DUF1456 domain-containing protein (bacterial), target sequence: MKTNDILYKTSKALGLSEAEILEAYTLEGYEMDPKHLEALLKKRVDKDFVLCSYEELGMFLDGLVTLKRGPSPKKPGDDEAVELTNNLILKKLRIALELKEPETEIIFGLGDVTLSKQELKSLFRKEGHKNFKTCSDELLIAFLDGLDEFYYTGEEV

Starting nanobody (VHH), numbered sequentially along the chain shown: QVQLVESGGGLVQAGGSLRLSCAVSGRTVSFYFIGWFRQAPGKEREFVATIRYKDGRTLYADSVKGRFTISRDTAKNMVFLQMNSLKIEDTALYYCAVLVPSEDSNGRIKSFEFYWGQGTQVTVSS

Modelled complex:
């Protein structure tokens, strides 16, 4: 499912071990069971597959921010309680990985999507802004595929 | 650490061709994206083309696809931009740039940083 795919593709792109994924959850104050995590990372057709909740995905992304950037003064309640949208997923990834506009443009291009500078800026505006651009599932997947190419370290095939 | 020196800019008529070169020195550029950005007067710097230095994976801005070709010579640590079918809109200062990973204390990639050349002017006349 979508949430499981995002967890998997993000982890794969960044070369995260299961231990590092578990550390992200621990940094968010959640003791993720290693067997449960294995089930979240399984393919949908596997008998042991478990659907990743949006809460579990959100905690992973917030933990990833802390893992990559260290502790932050931003608290869970500083923003209004909001749905974990594709735009918010992009924003959390951009923050965690310190991606600037040129990097983000290249990442989308590596996922076979070209965005204008205005479209790119619009993806990161707050929902409700007049120029806000909704990130589709296809666009998010293209970003994650591009991220995998971007972090490619030159392993021989 | 990394030094980038561009050359090959100049004045050319629309429809003409130029070849830009970038000499890279300092640290090894394996595992880098290296490429070209451009800035026209009064505009923001924009992406043109990049090549993953180790394996040659290329990416082009839509505005230059089919007209520009990026290539590399790993023996000489050089990157090239062949610009064909030049248009007035291609007039800009062209920068060579390399994207360098920054690592944390555990050797994991933390972030990326661009290193920029000084630029070479391309002027396309009608």
């Amino acid at each position: 499912m979508k949430t499981n795919d995002i967890l998997y593709k993000t982890s794969k792109a960044l070369g995260l071990s299961e231990a590092e994924i578990l550390e992200a959850y621990t940094l968010e104050g959640y003791e993720m069971d290693p067997k449960h995590l294995e089930a979240l990372l399984k393919k949908r057709v596997d008998k042991d597959f478990v659907l990743c909740s949006y809460e579990e995905l959100g905690m992973f992304l917030d933990g990833l921010v802390t893992l990559k950037r260290g502790p932050s003064p931003k608290k869970p309640g500083d923003d209004e309680a909001v749905e974990l949208t594709n735009n918010l997923i992009l924003k959390k990834l951009r923050i965690a990985l310190e991606l600037k506009e040129p990097e983000t443009e290249i990442i989308f291009g590596l996922g076979d999507v070209t965005l204008s500078k205005q479209e790119l800026k619009s993806l990161f505006r707050k929902e409700g802004h007049k120029n806000f651009k909704t990130c589709s599932d296809e666009l998010l997947i293209a970003f994650l595929d591009g991220l995998d190419e971007f972090y490619y370290t030159g392993e021989e095939v | 650490q990394v030094q980038l020196v561009e050359s090959g800019g100049g004045l050319v008529q629309a429809g003409g061709s130029l070849r830009l070169s970038c000499a890279v020195s300092g640290r090894t550029v394996s595992f880098y994206f290296i490429g070209w950005f451009r800035q026209a007067p009064g505009k923001e710097r924009e992406f043109v083309a990049t090549i993953r230095y180790k394996d040659g994976r290329t990416l082009y801005a839509d505005s230059v696809k089919g007209r520009f070709t990026i290539s590399r010579d790993t023996a000489k640590n050089m990157v090239f931009l062949q610009m064909n079918s030049l248009k007035i809109e291609d007039t800009a200062l062209y920068y060579c740039a390399v994207l360098v990973p920054s690592e944390d204390s555990n050797g994991r990639i933390k972030s990326f940083e661009f290193y920029w050349g000084q630029g070479t002017q391309v002027t396309v006349s009608s």

All structures and binding effects described here were computed, not measured, and any of them may be mistaken.

### Step 1: R108T

The substitution R108T, in CDR3, is predicted to be tolerated, with affinity essentially unchanged from the starting design. R108 had lain against the target's E20 and formed a salt bridge with it. The shorter, uncharged T108 gave up both interactions and made only marginal contact with the target's K68. The lost charge pair may have contributed little overall, perhaps because pairing also costs each partner its water. The starting design remained the reference.

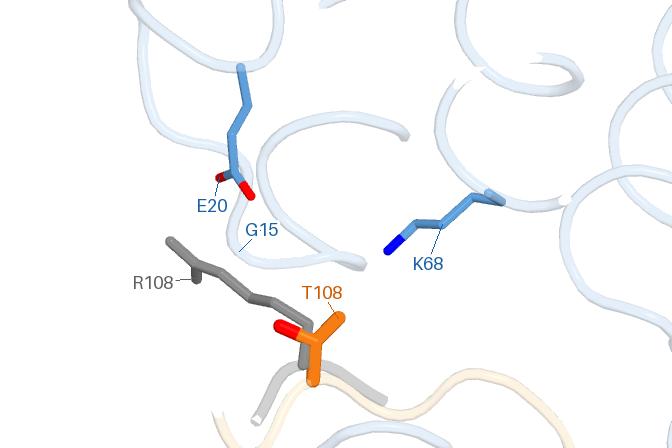
Close-up of R108T with target residues G15, E20 and K68; the old side chain is gray, the new one orange and the target blue. Throughout, dashed lines are the polar contacts of just the one model drawn; only those that persist from model to model count as bonds in the text.

### Step 2: N106T + R108Y

Two CDR3 substitutions, N106T and R108Y, were made together, and the pair scored level with the reference. Neither N106 nor T106 had a steady contact with the target. Y108 still rested against the target's E20 but could not form the salt bridge that R108 had made. Elsewhere in CDR3, I109 lost its contact with the target's Y151. As in step 1, predicted affinity did not depend noticeably on the arginine's charge, although two changes were made at once here. The reference was unchanged.

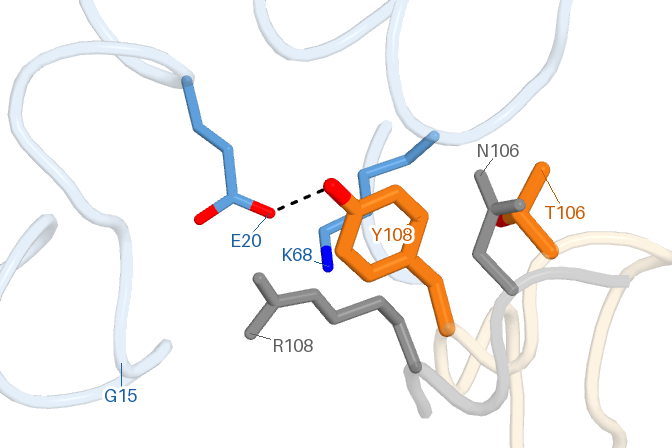
Close-up of N106T and R108Y with target residues G15, E20 and K68.

### Step 3: K110R

K110R, also in CDR3, left predicted affinity about where it was. K110 had touched the target's K68, L97 and E98 only lightly. R110 appeared better connected: its side chain hydrogen-bonded to the backbone of K68 and formed a salt bridge with E98. It also came close to the target's R69, which carries the same positive charge. That repulsion may have offset the new attractions. The starting design stayed as the reference.

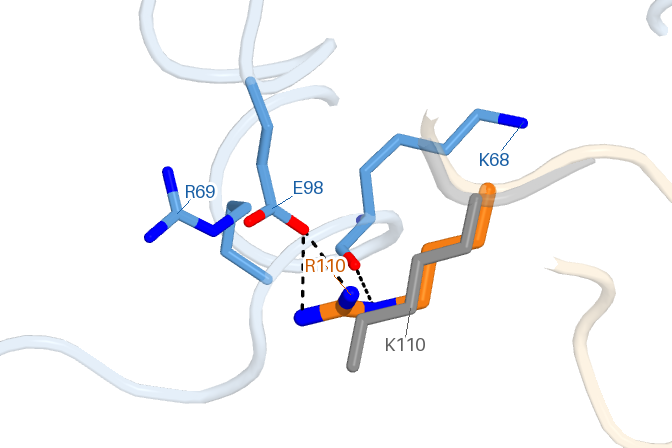
Close-up of K110R with target residues K68, R69 and E98.

### Step 4: K54F

Predicted affinity increased with K54F, a substitution in CDR2. The K54 side chain had made a hydrogen bond to the backbone of the target's G154. F54 gave that up and lay against Y152, T153 and G154 instead. In CDR1, the binder's Y32 also gained side-chain hydrogen bonds to the backbones of F150 and Y152, along with contact with the F150 side chain. An aromatic ring probably suits a surface that includes the ring of Y152 better than a flexible, charged lysine does. K54F was carried forward into a new reference.

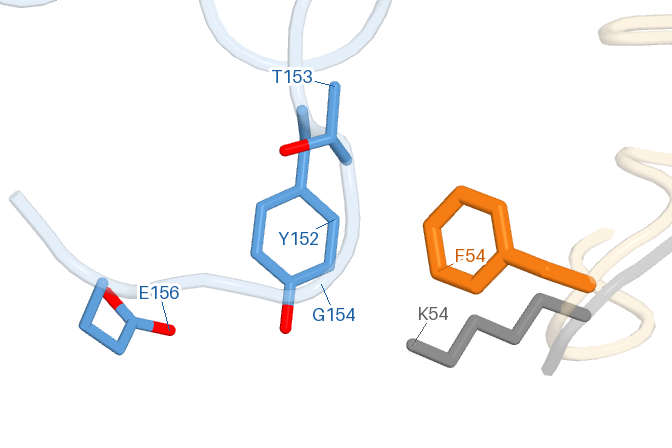
Close-up of K54F with target residues Y152, T153, G154 and E156.

### Step 5: Y32H

In CDR1, Y32H scored above the reference. This was not obvious from the contacts. Y32 had hydrogen-bonded through its side chain to the backbones of the target's F150 and Y152 and had rested against F150. H32 kept only the hydrogen bond to the F150 backbone. The modelled contacts therefore do not explain the gain, and no cause is offered. The design carrying both F54 and H32 became the reference.

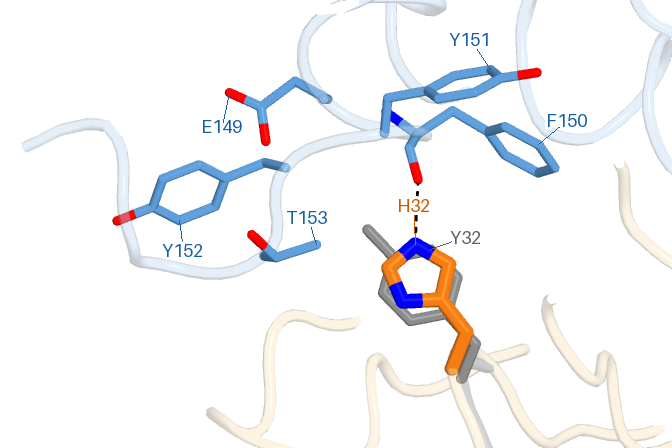
Close-up of Y32H with target residues E149, F150, Y151, Y152 and T153.

### Step 6: F54Y

Returning to position 54 in CDR2, F54Y is predicted to be damaging. Y54 occupied the same place as F54, against the target's Y152, T153 and G154, and no contact was listed as gained or lost. The difference between the two side chains is a single hydroxyl group. With no new hydrogen bond to the target, that group may have cost more in lost water than it returned. F54 was retained and the reference did not change.

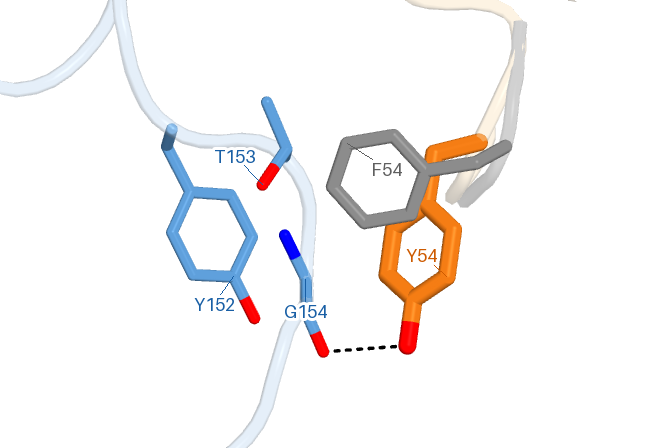
Close-up of F54Y with target residues Y152, T153 and G154.

### Step 7: D55L + R57T

The paired CDR2 substitutions D55L and R57T are predicted to be strongly damaging. L55 gained contact with the target's Y152, which D55 had only grazed. T57, however, lost the salt bridge that R57 had formed with E149. The neighboring F54 also lost its contacts with Y152, T153 and G154, while the side chain of R52 gained a hydrogen bond to the Y152 backbone. Removing a positive charge beside an acidic residue is a likely part of the cost, but the pair was not separated, so neither change can be blamed alone. The reference stood.

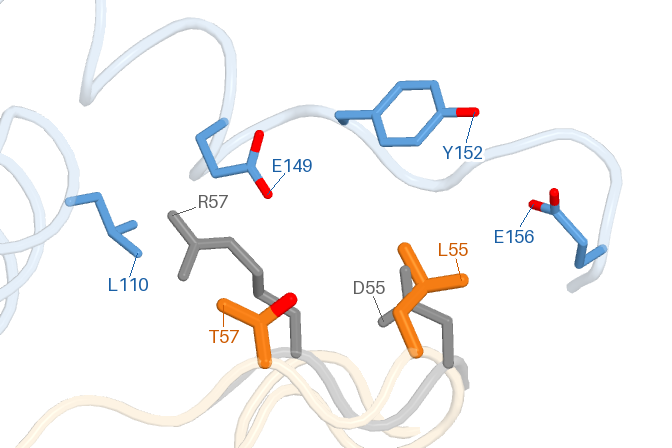
Close-up of D55L and R57T with target residues L110, E149, Y152 and E156.

### Step 8: L59S

L59S, at the end of CDR2, is predicted to be tolerated, with no real change in affinity. L59 had sat against the target's I106, G109 and L110. The smaller S59 kept contact with L110 and made a side-chain hydrogen bond to the backbone of G109. Nearby, F37 reached I106, the backbone of F47 hydrogen-bonded to E105, and the side chain of R57 hydrogen-bonded to the backbone of L110. These additions may have made up for the lost hydrophobic contact. L59 remained in the reference.

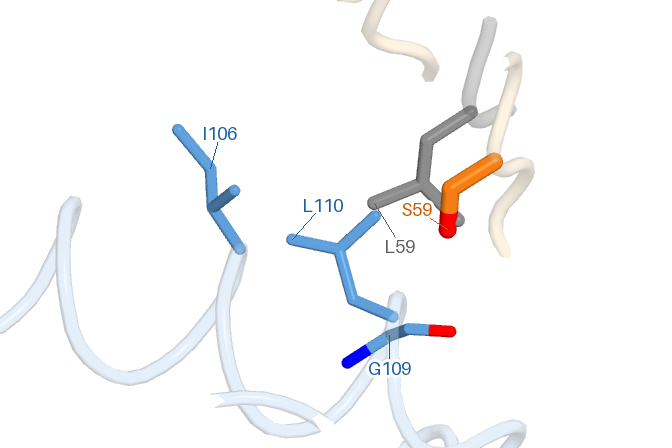
Close-up of L59S with target residues I106, G109 and L110.

### Step 9: R52Q

With R52Q in CDR2, predicted affinity decreased. R52 had formed a salt bridge with the target's E149, hydrogen-bonded to that residue's backbone and lain against Y152. Q52 kept only a slight contact with Y152. The side chain of R57 picked up a hydrogen bond to the E149 backbone, but F54 lost Y152 and F114 lost I106. Glutamine is polar but uncharged, so it probably could not replace the arginine's attraction to E149. R52 was kept.

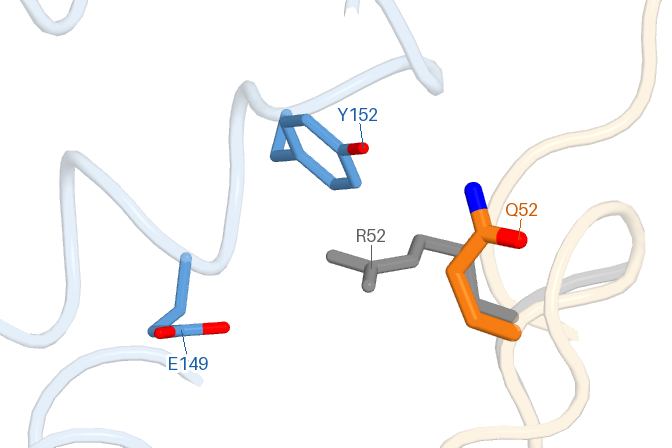
Close-up of R52Q with target residues E149 and Y152.

### Step 10: L59R

L59R scored far below the reference. Where L59 had touched the target's I106, G109 and L110, R59 found no steady partner. The framework contacts shifted too: F37 exchanged P102 for I106, E44 no longer lay near the like-charged E101, and R45 lost its backbone hydrogen bond to K117. A long, charged side chain is probably a poor fit for a patch formed largely by isoleucine and leucine. The reference kept L59.

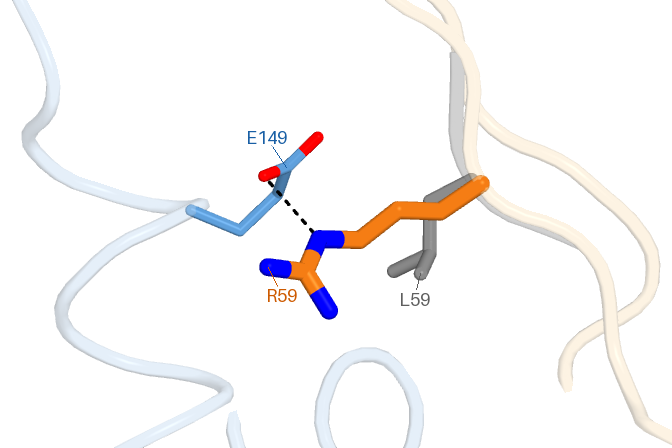
Close-up of L59R with target residue E149, the old binder laid onto the new pose.

### Step 11: F33Y + R108F

F33Y in CDR1 and R108F in CDR3 were introduced together, and the combination is predicted to be damaging. Y33 kept contact with the target's F150 but lost L110. In the reference, R108 paired with E20 and also made a side-chain hydrogen bond to the backbone of G15; F108 retained only its contact with E20. Phenylalanine can replace neither polar interaction, which may have contributed. Since both positions changed, the loss cannot be assigned to either one. Both original residues stayed.

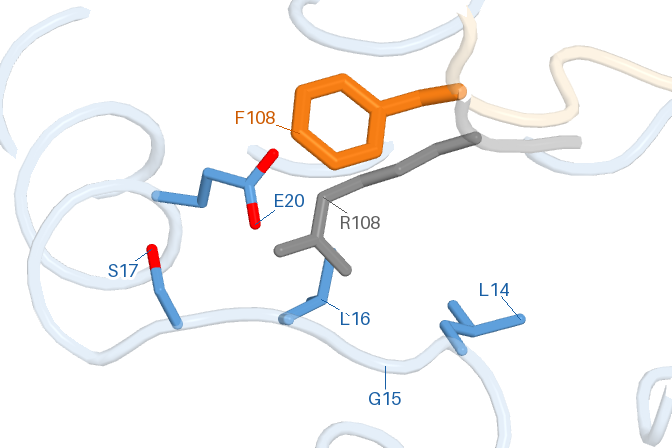
Close-up of R108F, made together with F33Y, with target residues L14, G15, L16, S17 and E20.

### Step 12: L59F + I109V

Predicted affinity decreased sharply when L59F in CDR2 was combined with I109V in CDR3. F59 held on to the target's L110 but lost I106 and G109. V109, one carbon shorter than isoleucine, no longer had a steady contact with the target's Y151. Both changes reduced hydrophobic contact, a plausible source of the loss, though this pair alone cannot show how the cost was divided. The reference was unchanged.

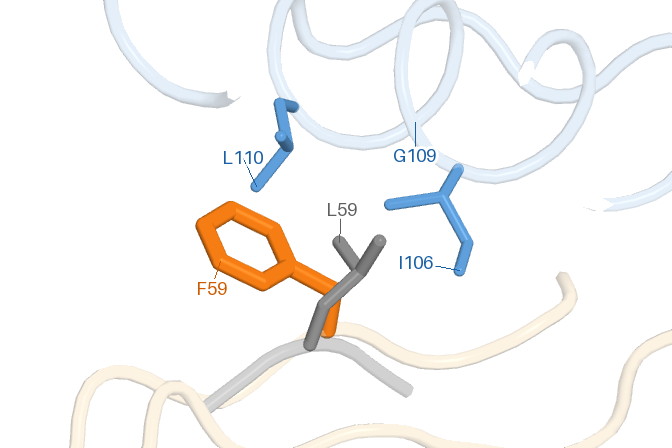
Close-up of L59F, made together with I109V, with target residues I106, G109 and L110.

### Step 13: L59F

Tested alone, L59F scored below the reference, though by less than the pair in step 12. F59 touched the target's L110 and E149 but not I106 or G109. F47 also lost I106, and R45 lost its backbone hydrogen bond to K117, while E44 moved away from E101 and against K117. The bulkier ring probably fitted this site less well than leucine. L59F by itself is thus predicted to be harmful, and I109V may have added to the loss in the pair. L59 was retained.

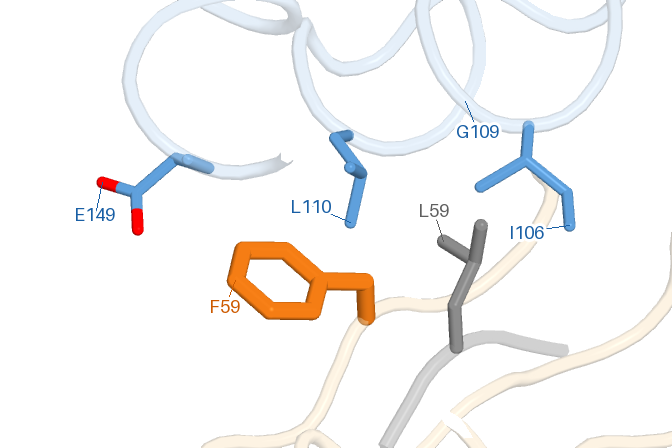
Close-up of L59F with target residues I106, G109, L110 and E149.

### Step 14: F112M

F112M, in CDR3, made no appreciable difference to predicted affinity. M112 kept both of F112's contacts, with the target's F150 and Y151. Around it, the side chains of H32 and R57 gained hydrogen bonds to the backbones of Y152 and L110 respectively, R108 touched G15, and F114 lost I106. Methionine is flexible and hydrophobic, which may be why it could stand in for the aromatic ring. F112 stayed in the reference.

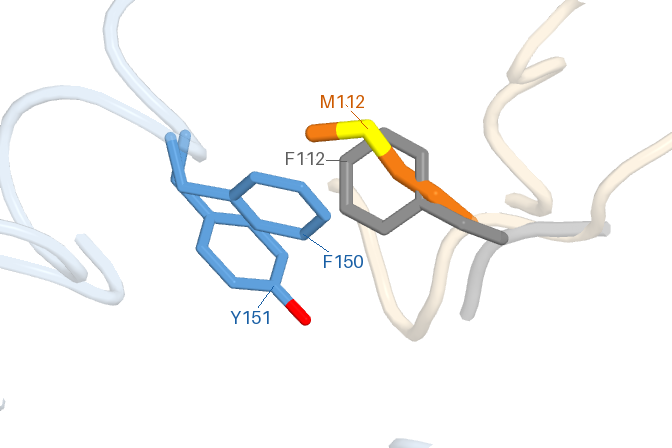
Close-up of F112M with target residues F150 and Y151.

### Step 15: R52S

R52S is predicted to be strongly damaging, more so than R52Q. S52 only brushed the target's E149, losing the salt bridge, the hydrogen bond to the E149 backbone and the contact with Y152. The binder's D55 now lay near E149, placing two negative charges close together. F37 gained I106, but D62 lost its hydrogen bond to T114, R108 its hydrogen bond to the G15 backbone, and W116 its contact with P102. A short, neutral side chain probably leaves E149 poorly matched. R52 was kept.

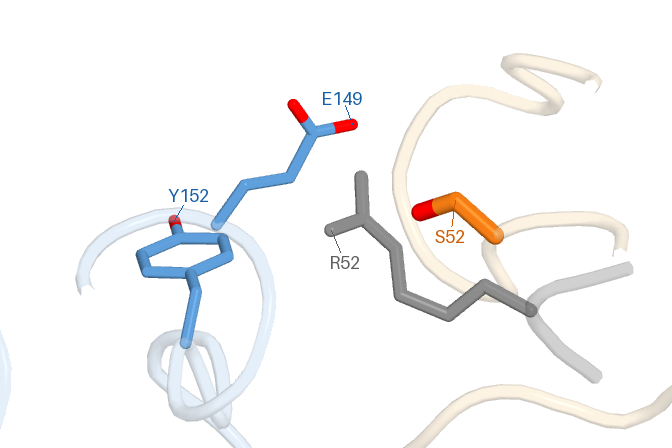
Close-up of R52S with target residues E149 and Y152.

### Step 16: F33W + F114M

Together, F33W in CDR1 and F114M in CDR3 are predicted to be advantageous. W33 kept F33's contacts with the target's L110 and F150 and added a side-chain hydrogen bond to the F150 backbone. M114 kept P102 but lost E103 and I106. Elsewhere, H32 hydrogen-bonded to the Y152 backbone, D104 formed a salt bridge with K68, and N106 hydrogen-bonded to E20, while W116 lost P102. Tryptophan's ability to combine aromatic contact with a hydrogen bond may have helped, but the two substitutions were not separated. Both were carried forward.

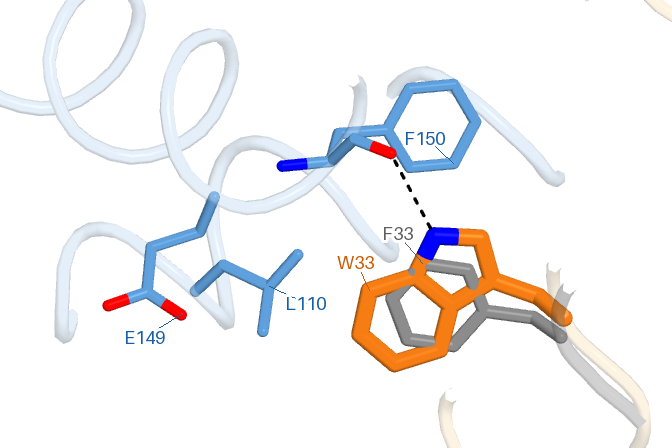
Close-up of F33W, made together with F114M, with target residues L110, E149 and F150.

### The final design

The step 16 design was the best overall. It carried Y32H, F33W, K54F and F114M, and its predicted affinity was far above that of the starting nanobody.

Final nanobody: QVQLVESGGGLVQAGGSLRLSCAVSGRTVSFHWIGWFRQAPGKEREFVATIRYFDGRTLYADSVKGRFTISRDTAKNMVFLQMNSLKIEDTALYYCAVLVPSEDSNGRIKSFEMYWGQGTQVTVSS

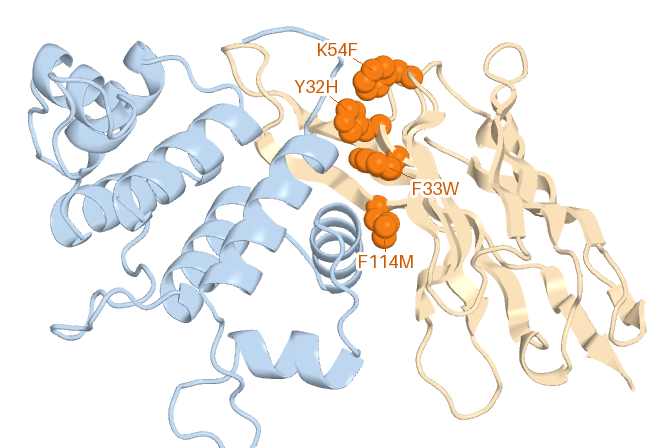
The whole final complex, with the target in pale blue, the binder in pale orange and the side chains that differ from the start as orange spheres.

### What this target wants from a binder

The predictions favor a positive charge facing the target's E149. Arginine at 52 was the clearest requirement, since glutamine cost affinity and serine cost more. R57 pairs with the same residue, but it was tested only alongside D55L, so its own importance is uncertain.

Beside Y152, T153 and G154, position 54 favored phenylalanine over both lysine and tyrosine. Against I106, G109 and L110, position 59 favored a compact side chain: leucine and serine scored alike, phenylalanine was worse and arginine much worse.

Near L110 and F150, an aromatic residue at 33 seems suitable. Tryptophan appeared in the best design, but only together with F114M, and tyrosine was tried only alongside R108F. Position 112 accepted phenylalanine or methionine against F150 and Y151. Histidine was preferred to tyrosine at 32, for reasons the contacts do not show.

Around E20, K68 and E98, the interface looked more permissive. Threonine at 108 and arginine at 110 were neutral, as was tyrosine at 108 when paired with N106T. The main things to avoid are losing the arginine at 52, placing bulk or charge at 59, and adding a hydroxyl at 54 that gains no partner.